# A minibinder for an acyltransferase

The target is an acyltransferase from an uncultured Phocaeicola species, possibly just one domain of it.

Target sequence: MKKKLGHCGIDCNILPPWSIGVPQNIYLEDYTLVQPHSNFVIAGGRVFIKKWTSLSFNCTIVTGNHKPTVGLNQRIIERLHINDIEKDVVIGEDCWVGANVTILSGTMLGRGSVVGACSLLNKSSPPMLF

Starting binder: GVRVIVNKGGALDVYDEDQYPNPNEPAATIDDPELDIRGMSDEEIKDYVRDMMDYPDDTPIEVERQ

Structure prediction before any mutation:
Amino acid sequence: MKKKLGHCGIDCNILPPWSIGVPQNIYLEDYTLVQPHSNFVIAGGRVFIKKWTSLSFNCTIVTGNHKPTVGLNQRIIERLHINDIEKDVVIGEDCWVGANVTILSGTMLGRGSVVGACSLLNKSSPPMLF
Amino acid sequence: GVRVIVNKGGALDVYDEDQYPNPNEPAATIDDPELDIRGMSDEEIKDYVRDMMDYPDDTPIEVERQ
């Protein structure tokens, strides 16, 4: 995994089973943990998971979205993906993401965030103050 | 043992019967459109999977192409 990810710091892990697209677009900093059954739906956007952050079971991270095709005799998803929307996902330091959370492209999760299980994240949050 | 299926879509499905004995779900799926899986030899695929799964360099792997 260290040689194939964009970055893999000290003691970073994605625990099997998992599904990963475009491993070179995943950047894990030191002491990050992703629990089993993760799904990284990655295209041109990148995923940054900062130090000490943990993702619980069954989390999905999306940096590749399809823009629906409309019109007669058109497929709703264009096979060549010419309308795709791709933005980075940034999960800040010392975050705890609950089970079955889905994080959409362009989400920036602030340092020290705690995300409840089964949440959908499509907006950024500020760092948690100590 | 470890088996790697190169499916018809060009993704890699990794089955690990020793650590992840679930016949209905692979231990890993790698779906990278920038990776030329069909142009890779079986030995290149085995080395790639060993790296991604953090397997020892001498881990026996079987490759099956669909």
């Amino acid at each position: 995994m260290k040689k194939k990810l964009g970055h893999c710091g000290i003691d970073c892990n994605i625990l099997p089973p998992w599904s990963i697209g475009v491993p070179q677009n995943i950047y894990l900093e030191d002491y990050t943990l992703v629990q089993p059954h993760s799904n990284f739906v990655i295209a041109g956007g990148r995923v940054f998971i900062k130090k000490w952050t943990s993702l619980s079971f069954n989390c999905t991270i999306v940096t590749g979205n399809h823009k629906p095709t409309v019109g007669l005799n058109q497929r709703i998803i264009e096979r060549l993906h010419i309308n795709d929307i791709e933005k980075d996902v940034v999960i800040g330091e010392d975050c705890w993401v609950g089970a079955n959370v889905t994080i959409l492209s362009g989400t920036m999760l602030g340092r020290g965030s705690v995300v409840g299980a089964c949440s959908l994240l499509n907006k950024s949050s500020p760092p948690m103050l100590f | 043992g470890v088996r790697v299926i190169v499916n018809k879509g060009g993704a890699l499905d990794v089955y690990d019967e020793d650590q992840y004995p679930n016949p209905n779900e692979p231990a890993a799926t790698i779906d990278d459109p920038e990776l030329d899986i069909r142009g890779m030899s079986d030995e290149e695929i085995k080395d790639y999977v060993r790296d991604m799964m953090d397997y020892p360099d001498d881990t026996p792997i079987e490759v099956e192409r669909q």

Every structure and outcome here comes from comparing computer predictions, and none is measured.

## The binder's loops and helix

Q: What happens when the binder takes Y to K at position 20 and D to N at position 51? Its Y20 rests on the target's P16, while D51, in the helix, makes a backbone hydrogen bond with target M1 and lies against K3 and K4.

A: The mutant comes out far behind the starting design in the prediction, with no reliable placement on the target. Losing a ring against proline or a negative charge beside two lysines could each be costly.

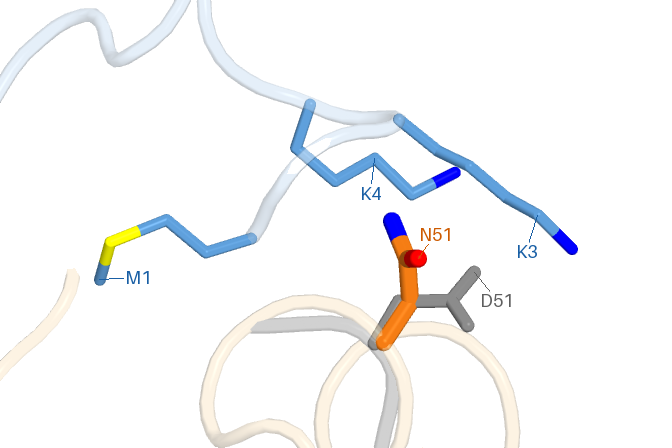
D to N at position 51, overlaid on the earlier pose near target M1, K3 and K4, with the old side chain gray, the new one orange and target residues blue. In every panel, a dashed line is a polar contact in that particular model; the text counts only contacts that most of the models share.

Q: How about E to Y at position 17 with D to N at position 32? Binder E17 has no lasting contact, and D32 sits against target V22 and P23.

A: This pair comes out behind. Y17 still finds no partner, and N32 touches target G21 instead. The binder also loses its backbone bond from D31 to target I20, so loosened strand pairing may be the cost.

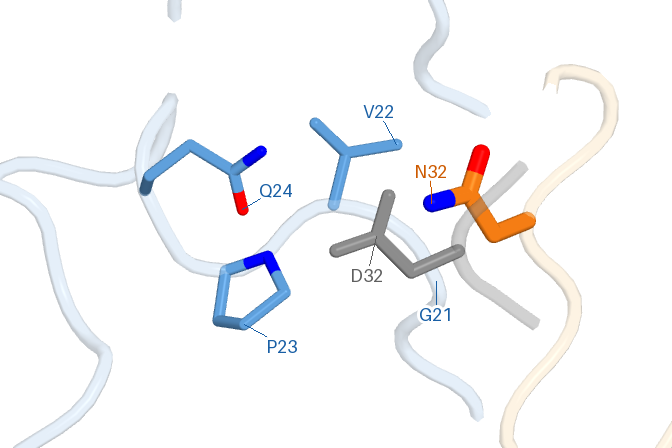
D to N at position 32, with target G21, V22, P23 and Q24.

Q: And D to E at position 32 alone, again at target V22 and P23?

A: The prediction puts it far behind and cannot settle on a complex. The charge is unchanged, which suggests that one extra carbon is hard to accommodate here.

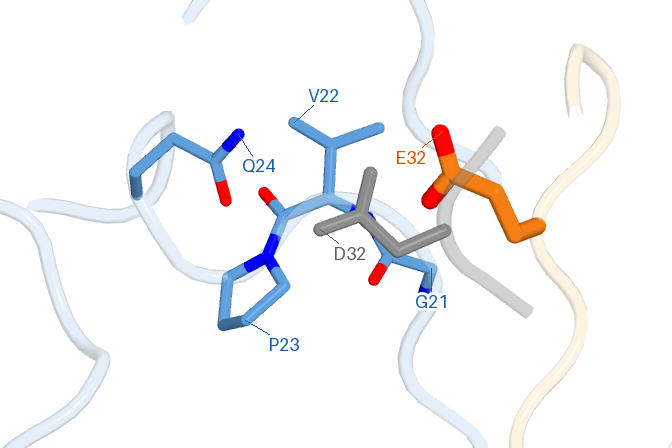
D to E at position 32, with target G21, V22, P23 and Q24.

Q: What does Q to I at position 19 do? The binder's Q19 has no regular partner on the target.

A: It comes out ahead and becomes the best design so far. I19 meets target P16, binder Y20 moves over to P17, and binder D51 gains a salt bridge with K3, though E25 loses its hydrogen bond to target H37. A nonpolar side chain probably suits the proline ring better than an amide does.

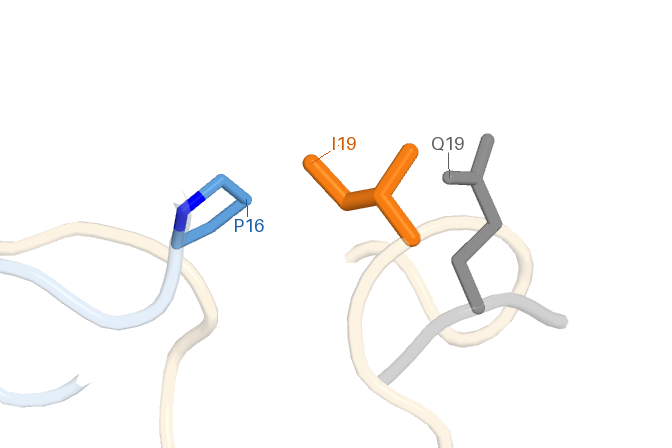
Q to I at position 19, with target P16.

## Around the target's P16, W18 and N-terminus

Q: With I19 in place, what about A to V at position 28 and M to Q at position 53? Both original residues touch target W18.

A: Far behind in the prediction, with no dependable binding position. Valine may crowd the tryptophan, or glutamine may be too polar for it.

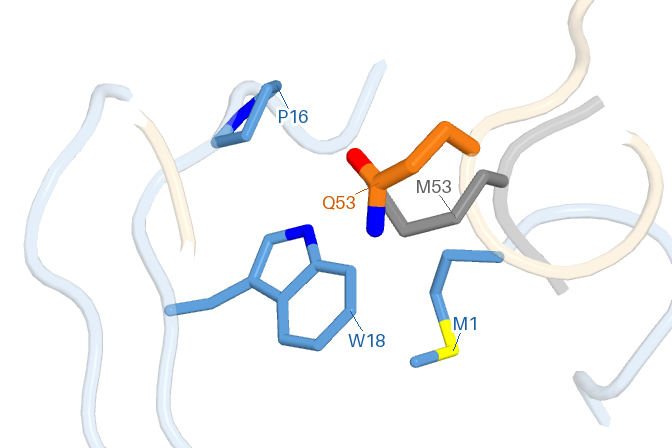
M to Q at position 53, with target M1, P16 and W18.

Q: How do I to F at position 19 and D to N at position 54 fare? Binder I19 covers target P16, while D54 touches M1 and hydrogen bonds to the backbone of M1 and K2.

A: They come out far behind, and the complex becomes uncertain. The ring could be too bulky at P16, or the lost charge could matter near the target's positive N-terminus.

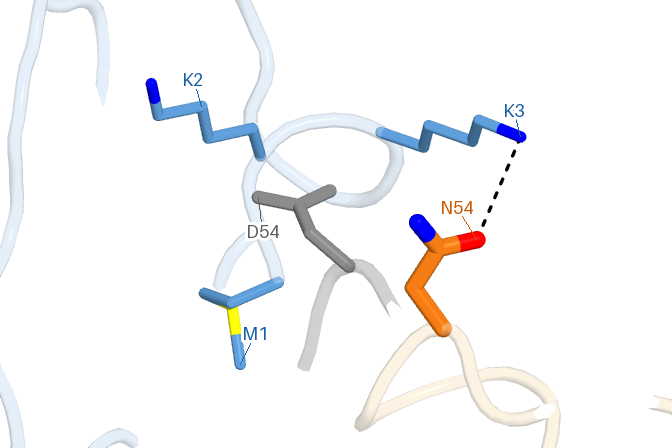
D to N at position 54, with target M1, K2 and K3.

Q: What if I to L at position 19 comes with Y to A at position 48? The old residues contact target P16 and K4, respectively.

A: The prediction leaves this mutant far behind, without a convincing pose. Leucine branches differently from isoleucine, and alanine removes a broad surface beside the lysine. Either could be responsible.

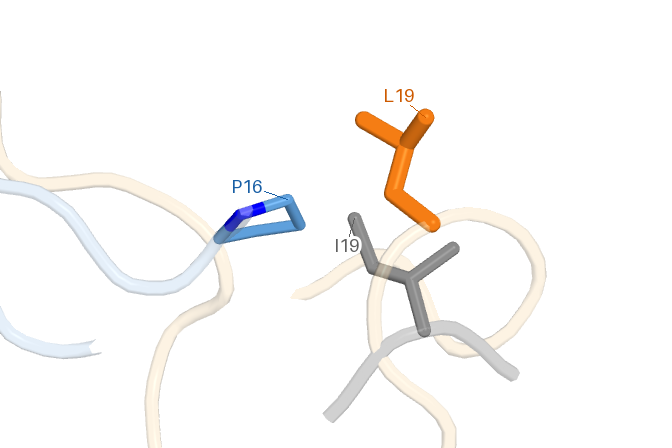
I to L at position 19, with target P16.

## The paired strand and its neighbors

Q: What comes of I to L at position 30 and E to S at position 34? Binder I30 leans on target W18, and E34 only grazes Q24.

A: The mutant comes out behind. L30 still reaches W18, but S34 has no steady partner, and binder D32 and Y48 lose contact with target V22 and K4. Perhaps the strand sits better with isoleucine, whose branch near the backbone favors that shape.

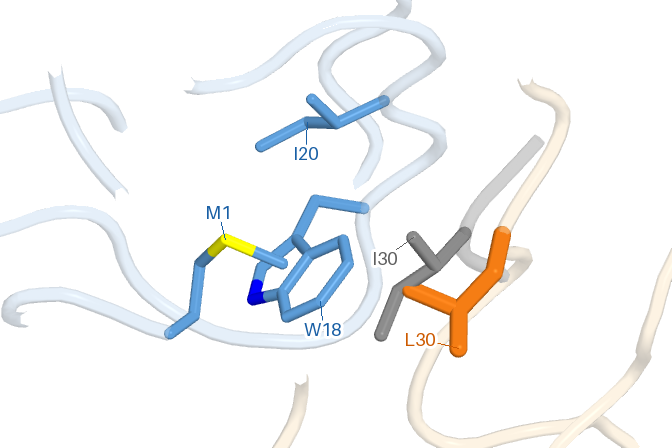
I to L at position 30, with target M1, W18 and I20.

Q: Next, D to R at position 32 and M to F at position 52? Binder D32 meets target V22 and P23, while M52 nestles among M1, K4, W18, I20 and P23 and shares a backbone bond with M1.

A: In the prediction, these come out behind. R32 touches G21 instead, and F52 keeps most of its neighbors but loses K4 and the backbone bond. Binder I30 and D31 also let go of target W18 and I20, so either larger side chain may be displacing the strand.

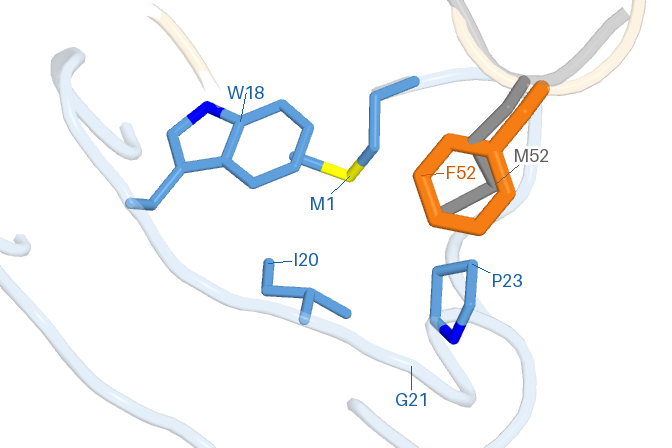
M to F at position 52, the old binder overlaid on the new pose, with target M1, W18, I20, G21 and P23.

Q: What about I to Q at position 30 with D to A at position 31? Binder I30 touches target W18, and D31 pairs its backbone with I20.

A: The result is far behind, with no trustworthy placement. Alanine can still make that backbone bond, so a polar group beside W18 is a plausible culprit, though the changes are not tested separately.

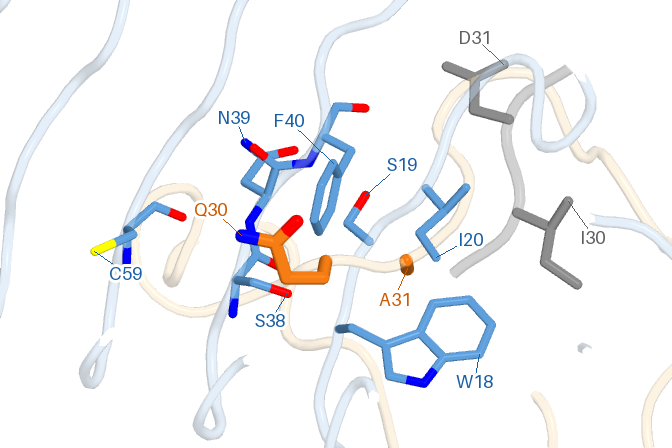
I to Q at position 30 and D to A at position 31, overlaid on the earlier pose, with target W18, S19, I20, S38, N39, F40 and C59.

Q: How do A to T at position 27 and T to R at position 29 compare? Both positions make backbone bonds with target W18, and binder T29 also bonds to I20 and touches S19.

A: Together they come out ahead in the prediction, and both join the best design so far. The contacts stay the same and do not explain the gain. Threonine's preference for strands might help at position 27.

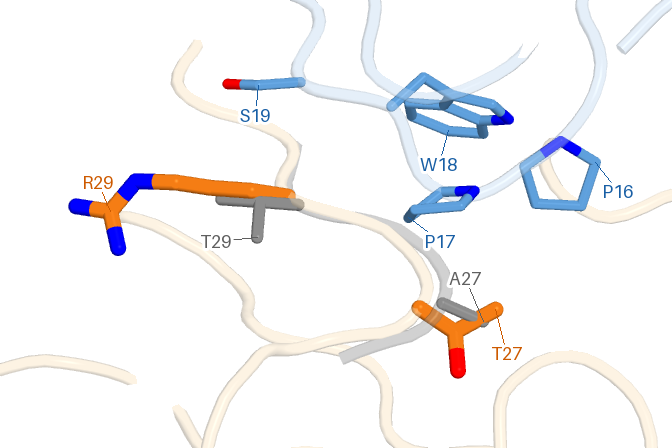
T to R at position 29 and A to T at position 27, with target P16, P17, W18 and S19.

Q: From there, what of R to N at position 29 and M to L at position 52? Binder R29 pairs with target W18 and I20, and M52 lies among M1, K4, W18, I20 and P23.

A: This mutant comes out far behind and cannot be placed with confidence. Asparagine is a poor strand former, and branched leucine may not fit where flexible methionine does.

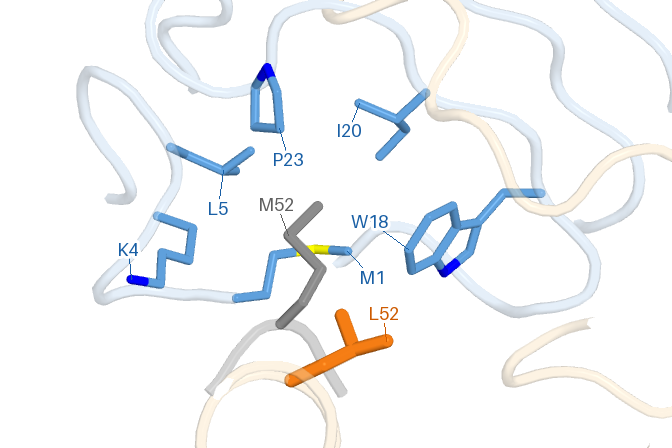
M to L at position 52, overlaid on the earlier pose, with target M1, K4, L5, W18, I20 and P23.

## The flanking loops and the pocket between them

Q: What happens with E to Y at position 34 and D to W at position 54? Binder E34 hydrogen bonds to target Q24, while D54 touches M1 and bonds to its backbone.

A: The prediction puts the pair ahead, making it the best design so far. Y34 lies against target V22 and A43. W54 spreads over M1, K2, C8 and N13, and hydrogen bonds to N13. The added ring surface probably outweighs binder D51's lost salt bridges to K3 and K4, though neither change can be credited alone.

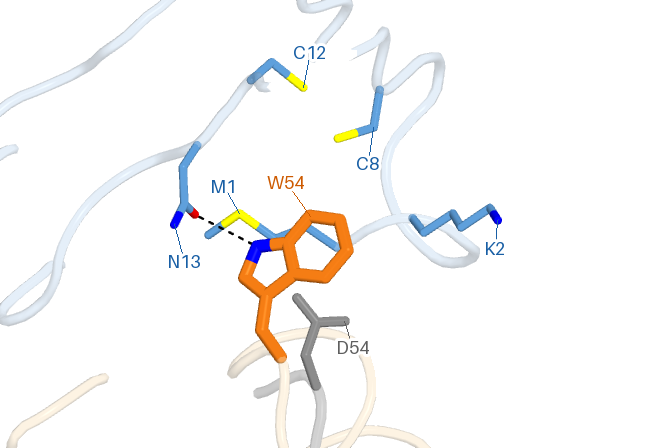
D to W at position 54, with target M1, K2, C8, C12 and N13.

Q: On that design, what does M to N at position 52 do? Binder M52 now contacts target M1, K4, L5, W18 and P23.

A: It comes out far behind, leaving no clear pose. A short, polar side chain likely cannot fill this mostly greasy pocket.

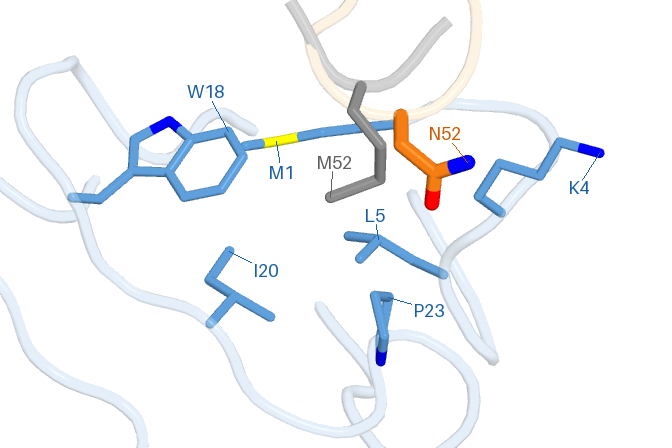
M to N at position 52, overlaid on the earlier pose, with target M1, K4, L5, W18, I20 and P23.

Q: And I to L at position 30 with Y to I at position 34? Binder I30 touches target W18 and P23, and Y34 covers V22 and A43.

A: Again the prediction is far behind and the placement unreliable. Both replacements are nonpolar, so shape or reach may be what is missing.

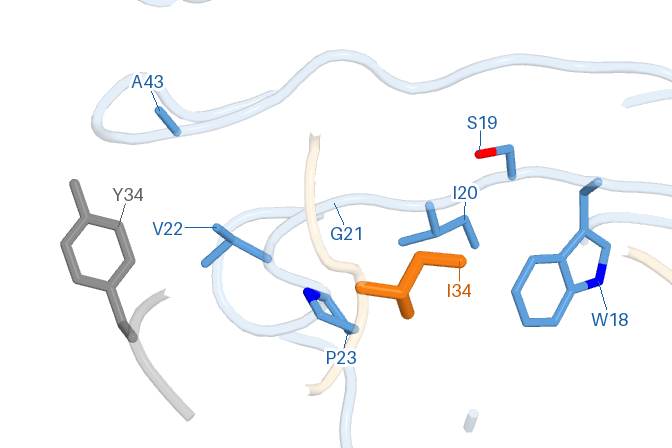
Y to I at position 34, overlaid on the earlier pose, with target W18, S19, I20, G21, V22, P23 and A43.

## Along the target's strand and prolines

Q: What about A to M at position 28 by itself? The binder's alanine sits against target W18.

A: The mutant comes out far behind, with no well-defined complex. There seems to be little room beside the tryptophan, consistent with the earlier valine mutant.

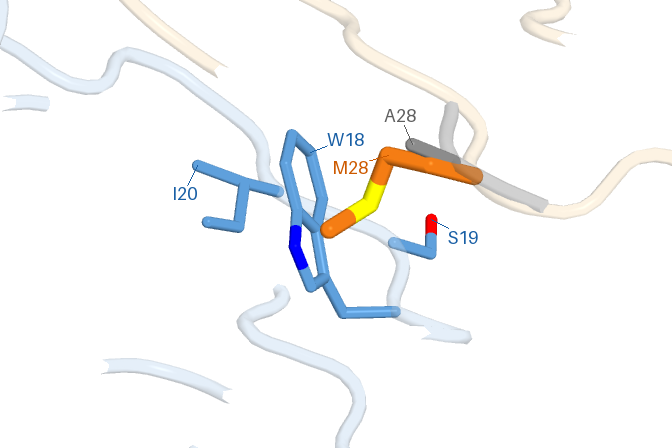
A to M at position 28, overlaid on the earlier pose, with target W18, S19 and I20.

Q: How does D to E at position 32 fare in this newer setting? Binder D32 still rests on target V22 and P23.

A: It comes out behind, though less severely than before. E32 only brushes V22, P23 and Q24, and binder Y34 loses A43, despite a new backbone bond from D31 to V22. Aspartate's compact shape and charge together appear to suit this loop.

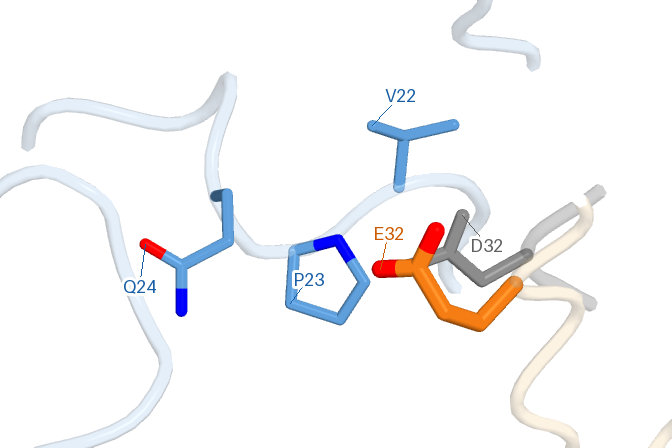
D to E at position 32, with target V22, P23 and Q24.

Q: What follows from Y to W at position 20 and A to F at position 28? Binder Y20 touches target P17 and H37, and A28 touches W18.

A: The prediction has them far behind, with no credible pose. Crowding at position 28 would fit the other mutants there, so the tryptophan's own effect is unknown.

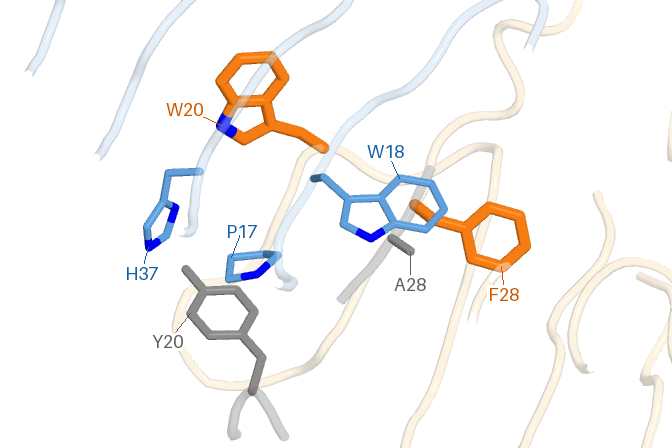
Y to W at position 20 and A to F at position 28, overlaid on the earlier pose, with target P17, W18 and H37.

## The whole interface

The best design overall carries I19, T27, R29, Y34 and W54. It comes out far ahead of the start in the prediction, and its interface is modelled with confidence.

Final binder: GVRVIVNKGGALDVYDEDIYPNPNEPTARIDDPYLDIRGMSDEEIKDYVRDMMWYPDDTPIEVERQ

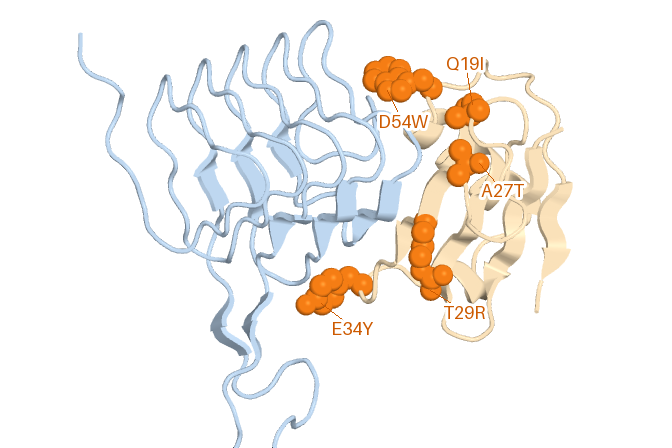
The final complex, with the target pale blue, the binder pale orange and side chains that differ from the start as orange spheres.

The predictions favor a binder that pairs its backbone, at positions 27, 29 and 31, with the target's W18 and I20. Around W18 they favor a tiny A28, a branched I30 and the flexible, nonpolar M52 and M53. Binder I19 and Y20 cover the target's P16 and P17, while Y48 and acidic D51 meet its lysine-rich N-terminus. T27 with R29 is favored as a pair, as are the aromatic Y34 and W54, which reach target V22 and A43 on one side and M1, C8 and N13 on the other.

The clearest things to avoid are bulk at position 28, a short polar residue at 52 and lengthening D32, each disfavored as a single change. Mutants replacing I19 or I30 also come out behind, but always alongside another change, so keeping those isoleucines is less certain advice.